# Fitting a minibinder to a RelE/ParE family toxin

An arginine projects from a helix of our target, a type II toxin-antitoxin system RelE/ParE family toxin from Gammaproteobacteria. It offers a partner two kinds of chemistry: a charged tip for salt bridges and hydrogen bonds, and a hydrocarbon stem for greasy side chains to lean against.

Target sequence: MASYELKWKPSASRELRHLPPPVIASLTTLIEGLKDNPHPSGAKKMTGMQDIWRVREGDYRVVYRISGTILTVEIIRVGHRREIYR

Starting minibinder, 63 residues: MSEAERLAEKYKSPEEVIREIFEIMDKHNIDDTALMIKAVKAYKRGDLEEAREVLKELLEEIQ

A model of the two together, with the target as the first chain:
């Protein structure tokens, strides 16, 4: 069973670092799990966007892209749901 | 003791250390995701010495 490679947009990395540390820890656990399962329970594909998904942890969301061809998950956005727009 | 070692020992909890790591990364425009993840893992473990080691690594790289 293949594992996905994680990549991060620099802006997403910066977004994560600006959250409260307990939230950072929780979201990092969620994000690391995407390497083994990029479709966790509650993940939703974003309408009208090819291969872009979102998953939530409390009031926070992670937006990511999945490429099955190169087995890569790219973290695009991380933040509070009020600060992340479709 | 190096300057990095002295500075890293200044901080007394994993939370203090991770905040300093991230503040330095922001100030110096550092996008090293591997370093960020190391810091988060040390914080999650509550491992002050592991967190200090990450801070020392960062401080040595920006000298």
């Amino acid at each position: 069973m293949a594992s996905y490679e994680l990549k991060w947009k620099p802006s997403a990395s910066r977004e994560l670092r600006h959250l409260p540390p307990p939230v950072i820890a929780s979201l990092t656990t969620l994000i690391e799990g995407l390497k083994d399962n990029p479709h966790p329970s509650g993940a939703k594909k974003m309408t009208g966007m090819q291969d872009i998904w979102r998953v939530r942890e409390g009031d926070y969301r992670v937006v990511y892209r999945i490429s099955g061809t190169i087995l890569t998950v790219e973290i695009i956005r991380v933040g509070h749901r009020r600060e992340i727009y479709r | 003791m190096s300057e990095a070692e002295r500075l890293a020992e200044k901080y007394k909890s994993p939370e203090e250390v991770i905040r300093e790591i991230f503040e330095i990364m922001d100030k110096h425009n550092i996008d090293d995701t591997a370093l960020m993840i190391k810091a988060v893992k040390a914080y999650k473990r509550g491992d002050l010495e592991e967190a200090r080691e990450v801070l020392k690594e960062l401080l040595e790289e920006i000298q």

That arginine is the target's Arg17. It initially meets Phe22, Met25 and Asp26 from the binder's second helix and Met36 from its third. The third helix also covers a largely nonpolar patch of the target, including Trp8, Pro21, Ile24 and Ala25.

Every structure and change in binding here comes from computation, not measurement. Each design mutates the best binder so far, called the reference.

## 1. Val40 to Ile

Val40 to Ile leaves the binder's predicted hold on the target about as it was. Either side chain sits in the third helix against the target's Ile24 and Thr28, so the extra carbon finds no new partner. Valine stays.

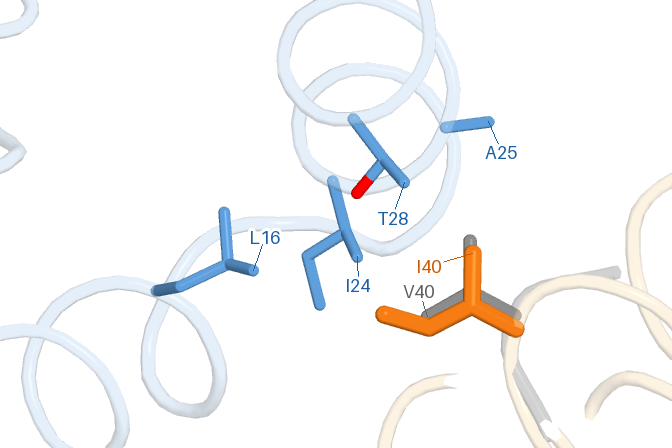
Val40 to Ile, with the old side chain gray, the new one orange, and target residues Leu16, Ile24, Ala25 and Thr28 blue. In every panel, a dashed line is a polar contact in that particular model; some don't hold up in repeat predictions, and the text doesn't count them.

## 2. Arg19 to Lys

For Arg19 to Lys, the predicted call is no real change in binding. This second-helix arginine only grazes the target's Pro21. Lysine keeps the charge and rests more fully on the proline, without evident benefit, so the reference stands.

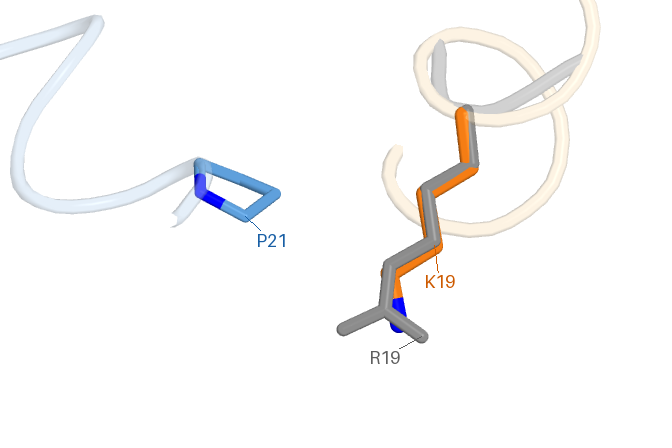
Arg19 to Lys beside the target's Pro21.

## 3. Met36 to Glu, Lys41 to Arg, Tyr43 to Phe

If the binder takes on Met36 to Glu, Lys41 to Arg and Tyr43 to Phe, its engagement is expected to be severely impaired. In the reference, Met36 nestles among the target's Trp8, Ser13, Leu16 and Arg17. Burying a charge there could be costly, but these third-helix mutations come together and yield no reliable bound structure. All are dropped.

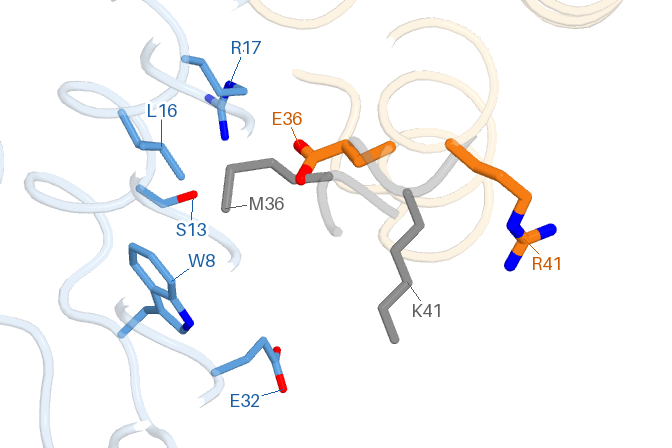
Met36 to Glu and Lys41 to Arg, with the target's Trp8, Ser13, Leu16, Arg17 and Glu32.

## 4. Thr33 to Ile

The thing to know about Thr33 to Ile is that it strengthens the predicted interaction. Both residues lie against the target's Trp8 from the start of the third helix. Isoleucine keeps threonine's branched shape while replacing its hydroxyl with hydrocarbon, which probably suits the indole ring better. This becomes the reference.

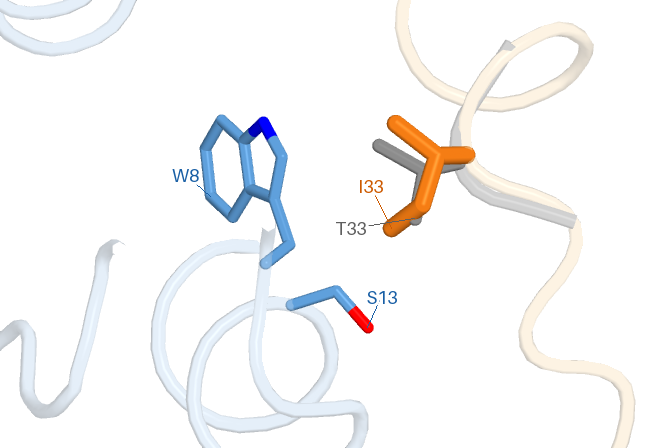
Thr33 to Ile beside the target's Trp8 and Ser13.

## 5. Phe22 to Thr, Asp31 to Asn, Ile37 to Leu

Phe22 to Thr, Asp31 to Asn and Ile37 to Leu leave the modelled hold looser. Thr22 keeps the target's Arg17 but no longer reaches its Ile24. In the binder's loop, Asn31 trades salt bridges to the target's Arg14 and Arg17 for a hydrogen bond to the latter, while position 37 stays marginal. The binder's Met36 also slips off the target's Trp8, Ser13 and Leu16 toward Ile24, suggesting a shifted fit. Nothing is kept.

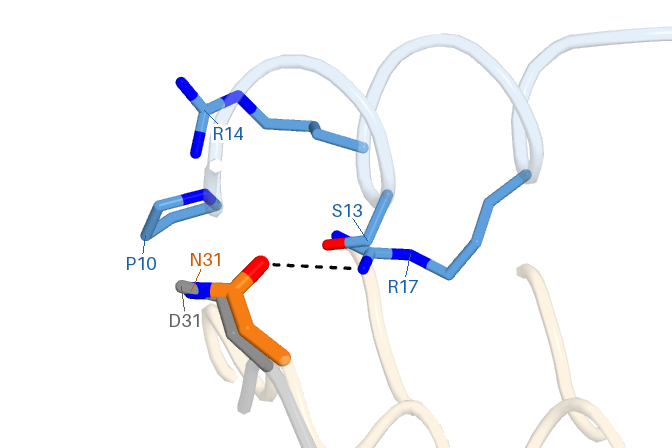
Asp31 to Asn among the target's Pro10, Ser13, Arg14 and Arg17.

## 6. Arg19 to Trp, Phe22 to Glu, Asp26 to Leu

For Arg19 to Trp, Phe22 to Glu and Asp26 to Leu, the prediction is sharply reduced binding. No trustworthy complex emerges. Glutamate puts charge where phenylalanine met the target's Ile24, and leucine cannot reproduce aspartate's polar bonds to the target's Arg17 and His18. Either could hurt, as could the bulky tryptophan. The reference stands.

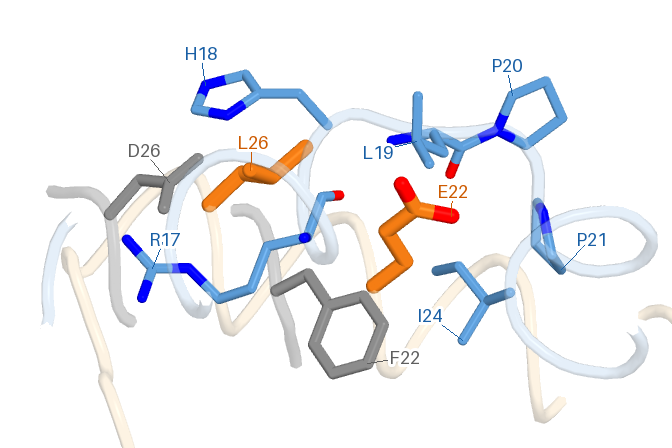
Phe22 to Glu and Asp26 to Leu near the target's Arg17, His18, Pro21 and Ile24.

## 7. Ile33 to Phe, Tyr43 to Ile, Lys44 to Val

With Ile33 to Phe, Tyr43 to Ile and Lys44 to Val, engagement is predicted to suffer badly. The binder cannot be placed with confidence, leaving only the old contacts as clues. Phenylalanine may crowd the target's Trp8, isoleucine may cover its Pro21 less well, and valine cannot hydrogen-bond to its Thr29. None carries forward.

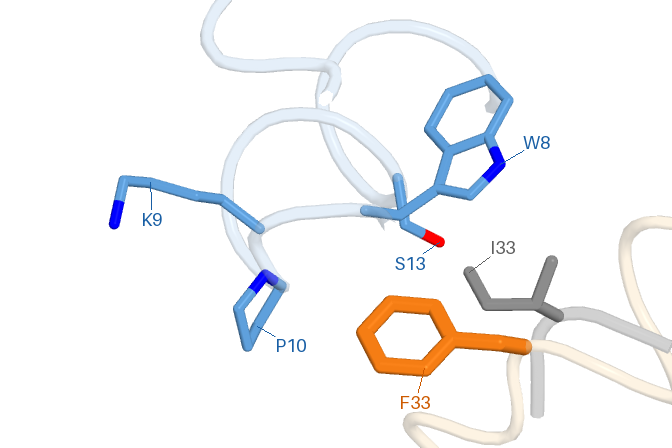
Ile33 to Phe with the target's Trp8, Lys9, Pro10 and Ser13.

## 8. Glu15 to Asn, Ile30 to Val, Val40 to Arg

Together, Glu15 to Asn, Ile30 to Val and Val40 to Arg greatly weaken the computed interaction. The reference's Glu15 and Ile30 only skim the target, whereas Val40 sits against the target's Ile24 and Thr28. A long, charged arginine there is the natural suspect, though it is not isolated and the bound arrangement is uncertain. The design is discarded.

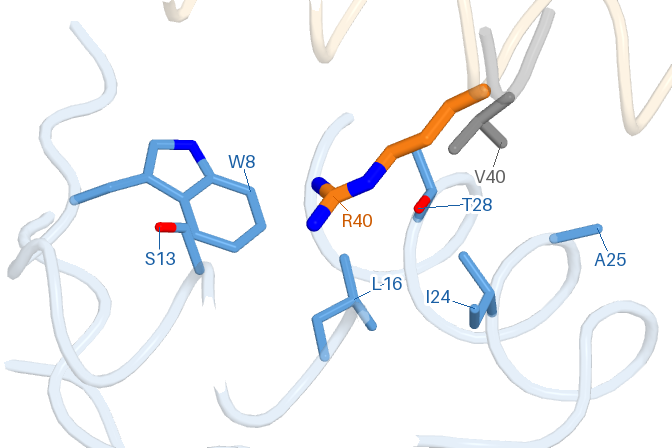
Val40 to Arg, laid onto the reference's pose, near the target's Trp8, Leu16, Ile24 and Thr28.

## 9. Asp26 to Asn, Ile30 to Val, Asp31 to Asn

Asp26 to Asn, Ile30 to Val and Asp31 to Asn leave the predicted hold much as it was. The salt bridges to the target's Arg14 and Arg17 vanish. However, Asn26 hydrogen-bonds to the target's Arg17 and His18, and Val30 bonds to that arginine through its backbone. Neutral polar groups apparently can stand in for charges here. The reference is unchanged.

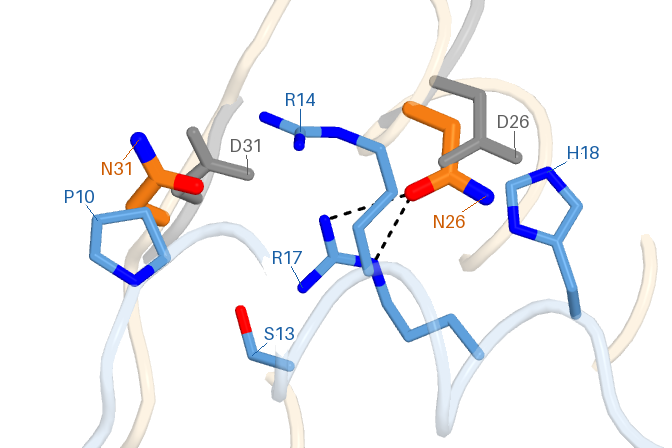
Asp26 to Asn and Asp31 to Asn with the target's Pro10, Arg14, Arg17 and His18.

## 10. Asp26 to Asn

For Asp26 to Asn alone, the predicted call is essentially unchanged binding. The salt bridge to the target's Arg17 becomes a hydrogen bond, and the bond to its His18 survives. Charge seems dispensable at this second-helix position, but with no gain, aspartate stays.

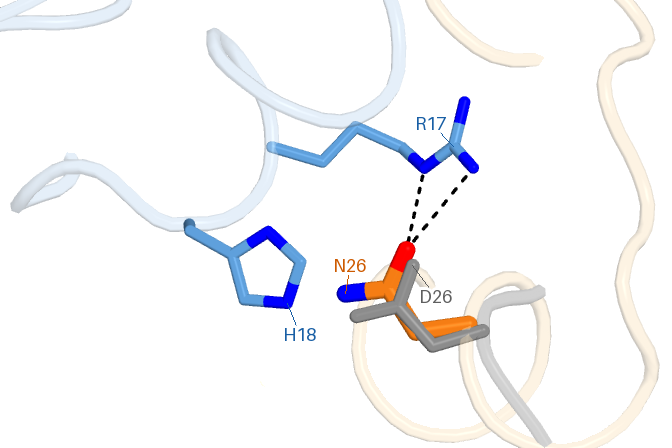
Asp26 to Asn beside the target's Arg17 and His18.

## 11. Asp31 to Tyr

If the binder takes on Asp31 to Tyr, its modelled engagement drops steeply. Tyrosine still touches the target's Pro10, but exchanges salt bridges with its Arg14 and Arg17 for a hydrogen bond to Arg14. Since design 9 tolerates losing this charge, the ring's bulk in the loop is probably part of the problem. Aspartate remains.

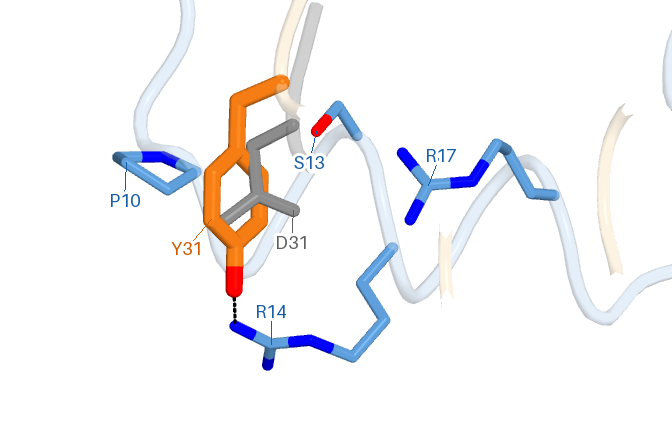
Asp31 to Tyr among the target's Pro10, Ser13, Arg14 and Arg17.

## 12. Val40 to Ile

The thing to know about Val40 to Ile, now alongside Ile33, is that it again makes little difference to the predicted interaction. Its target partners are still Ile24 and Thr28. Either branched side chain seems adequate, and the reference keeps valine.

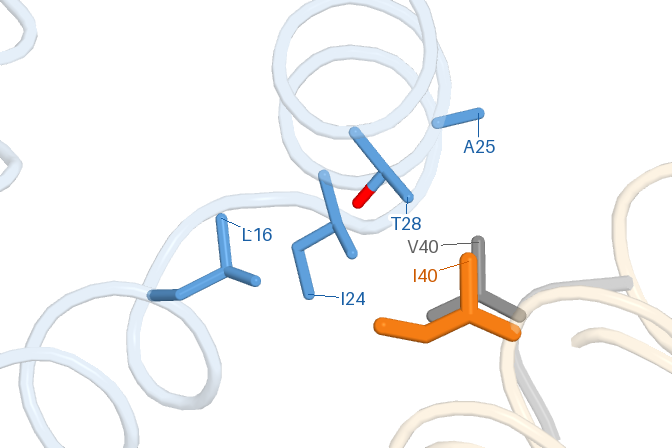
Val40 to Ile with the target's Leu16, Ile24, Ala25 and Thr28.

## 13. Ile18 to Trp, Tyr43 to Val, Lys44 to Trp

Ile18 to Trp, Tyr43 to Val and Lys44 to Trp leave the predicted hold far looser. In the reference, Ile18 and Tyr43 both meet the target's Pro21, while Lys44 reaches its Ala25 and Thr29. Redistributing so much bulk may spoil that fit, though there is no dependable structure to check. The mutations are dropped.

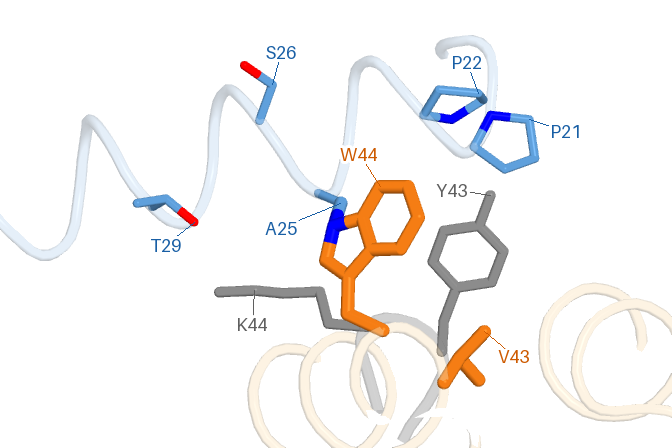
Lys44 to Trp and Tyr43 to Val near the target's Pro21, Pro22, Ala25 and Thr29.

## 14. Phe22 to Ala, Asp31 to Ser, Val40 to Leu

For Phe22 to Ala, Asp31 to Ser and Val40 to Leu, the prediction is much weaker binding. Where the binder would sit is unclear. Alanine removes the ring that lay on the target's Arg17 and Ile24, serine cannot form the loop's salt bridges, and leucine branches differently from valine. The blame cannot be divided, and the reference stands.

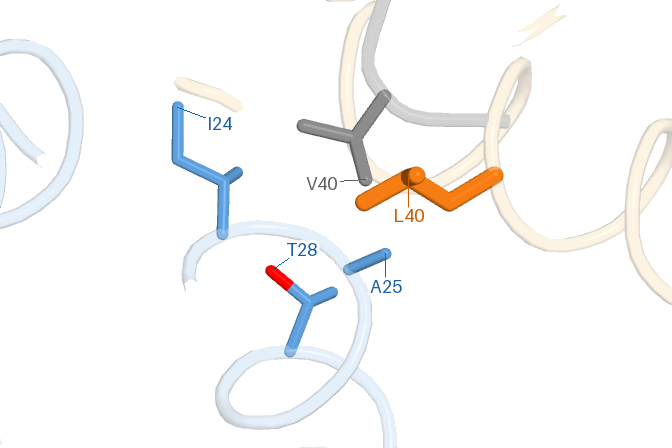
Val40 to Leu beside the target's Ile24, Ala25 and Thr28.

## 15. Ile18 to Leu, Phe22 to Met, Asp26 to Asn

If the second helix takes on Ile18 to Leu, Phe22 to Met and Asp26 to Asn, engagement is expected to be enhanced. Leu18 retains the target's Pro21, and Met22 its Arg17 and Ile24. Asn26 hydrogen-bonds to Arg17 in place of the salt bridge, and the target's Arg14 gains bonds to the binder's Asn26 backbone and Asn29.

Asn26 alone makes no difference in design 10, so the nonpolar swaps probably contribute, perhaps by letting the helix settle differently. All three enter the reference.

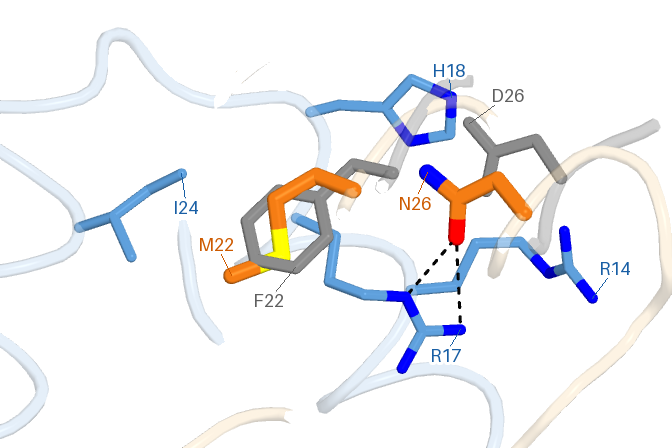
Asp26 to Asn and Phe22 to Met with the target's Arg14, Arg17, His18 and Ile24.

## 16. Asn26 to Leu, Asp31 to Trp, Met36 to Tyr

Together, Asn26 to Leu, Asp31 to Trp and Met36 to Tyr drastically weaken the predicted interaction. They remove polar partners of the target's Arg17 and bring large rings to positions facing its Pro10 and Trp8. Crowding would echo design 11, but without a credible complex that remains an inference. None is retained.

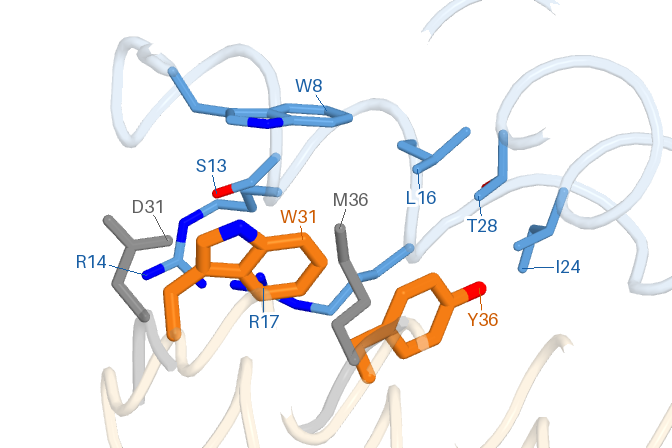
Met36 to Tyr and Asp31 to Trp, laid onto the reference's pose, near the target's Trp8, Ser13, Arg14, Leu16 and Arg17.

## 17. Glu15 to Asp, Asn29 to Asp, Ile33 to Leu

Glu15 to Asp, Asn29 to Asp and Ile33 to Leu leave the computed hold much looser. Asp15 and Leu33 keep their target partners, Pro21 and Trp8, and Asp29 even forms a salt bridge to the target's Arg14. Meanwhile, the backbones of binder residues 26 and 30 lose hydrogen bonds to the target's Arg14 and Arg17. That may matter, though the contacts do not fully explain so large a drop. The reference stands.

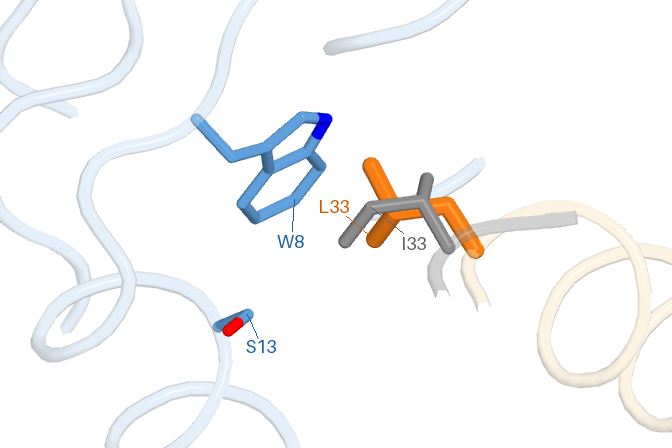
Ile33 to Leu beside the target's Trp8 and Ser13.

## 18. Met22 to Gln, Ile30 to Phe, Tyr43 to Met

For Met22 to Gln, Ile30 to Phe and Tyr43 to Met, the predicted call is a large loss of binding. Gln22 finds hydrogen bonds to the target's backbone, but position 30 loses its bond to the target's Arg17. Binder positions 15, 18 and 43 all leave the target's Pro21, which Gln22 now touches. The new contacts seem a poor trade, and the design is set aside.

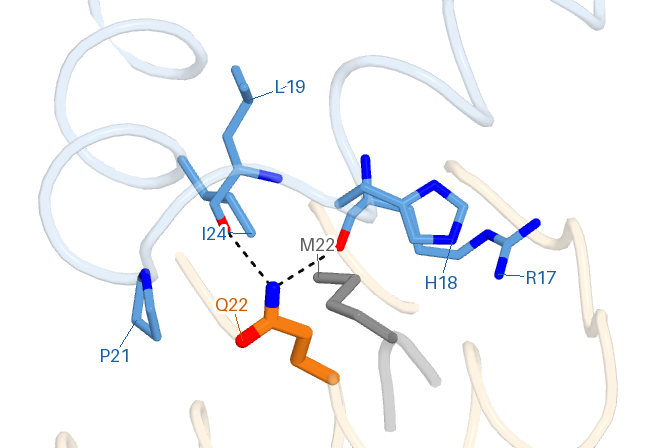
Met22 to Gln among the target's Arg17, His18, Leu19, Pro21 and Ile24.

## 19. Ile37 to Met, Glu49 to Arg, Lys56 to Ile

With Ile37 to Met, Glu49 to Arg and Lys56 to Ile, engagement is predicted to improve. Ile37 only brushes the target's Thr28 and Glu32, while the longer methionine settles against its Trp8 and Thr28. The binder's Val40 also regains contact with the target's Ile24. The other mutations, in the fourth helix, make no lasting contact, so Met37 is the likeliest contributor, although no design isolates it. All three are kept.

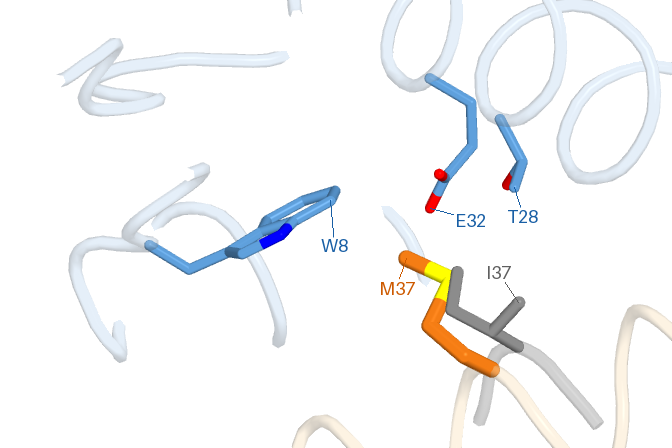
Ile37 to Met with the target's Trp8, Thr28 and Glu32.

## What this target wants

Design 19 is the best overall, with a confidently modelled interface and far better predicted binding than the start. It carries Ile18 to Leu, Phe22 to Met, Asp26 to Asn, Thr33 to Ile, Ile37 to Met, Glu49 to Arg and Lys56 to Ile.

Final sequence: MSEAERLAEKYKSPEEVLREIMEIMNKHNIDDIALMMKAVKAYKRGDLREAREVLIELLEEIQ

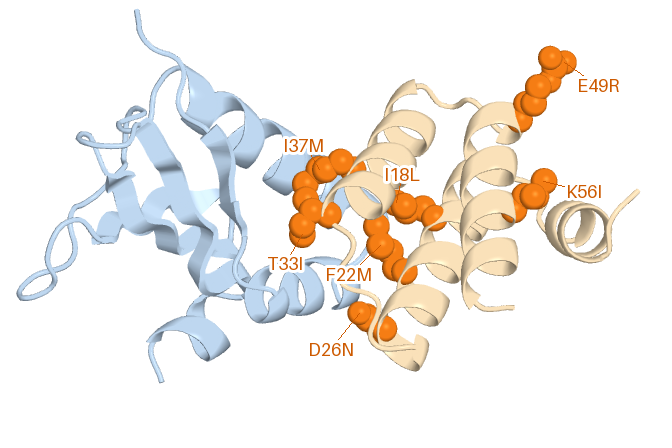
The final complex, with the target pale blue, the binder pale orange, and side chains that differ from the start as orange spheres.

The predictions favor nonpolar, nonaromatic side chains around the target's Trp8: the binder's Ile33, Met36 and Met37, with Ile33 the only gain shown in isolation. Valine or isoleucine at binder position 40 suits the target's Ile24 and Thr28. The binder's Leu18 and Tyr43 help cover the target's Pro21, and Lys44 supplies a hydrogen bond to the target's Thr29.

Around the target's Arg17, the favored arrangement combines binder methionines 22, 25 and 36 with compact polar partners. The binder's Asn26, Asn29, Asp31 and the backbone at position 30 together serve that arginine and the neighboring Arg14, and hydrogen bonds appear able to replace salt bridges.

The clearest thing to avoid is a large ring at binder position 31. On the less direct evidence of combined mutations, the predictions also disfavor charge at 22, 36 or 40, small or polar residues at 22, and replacing Tyr43.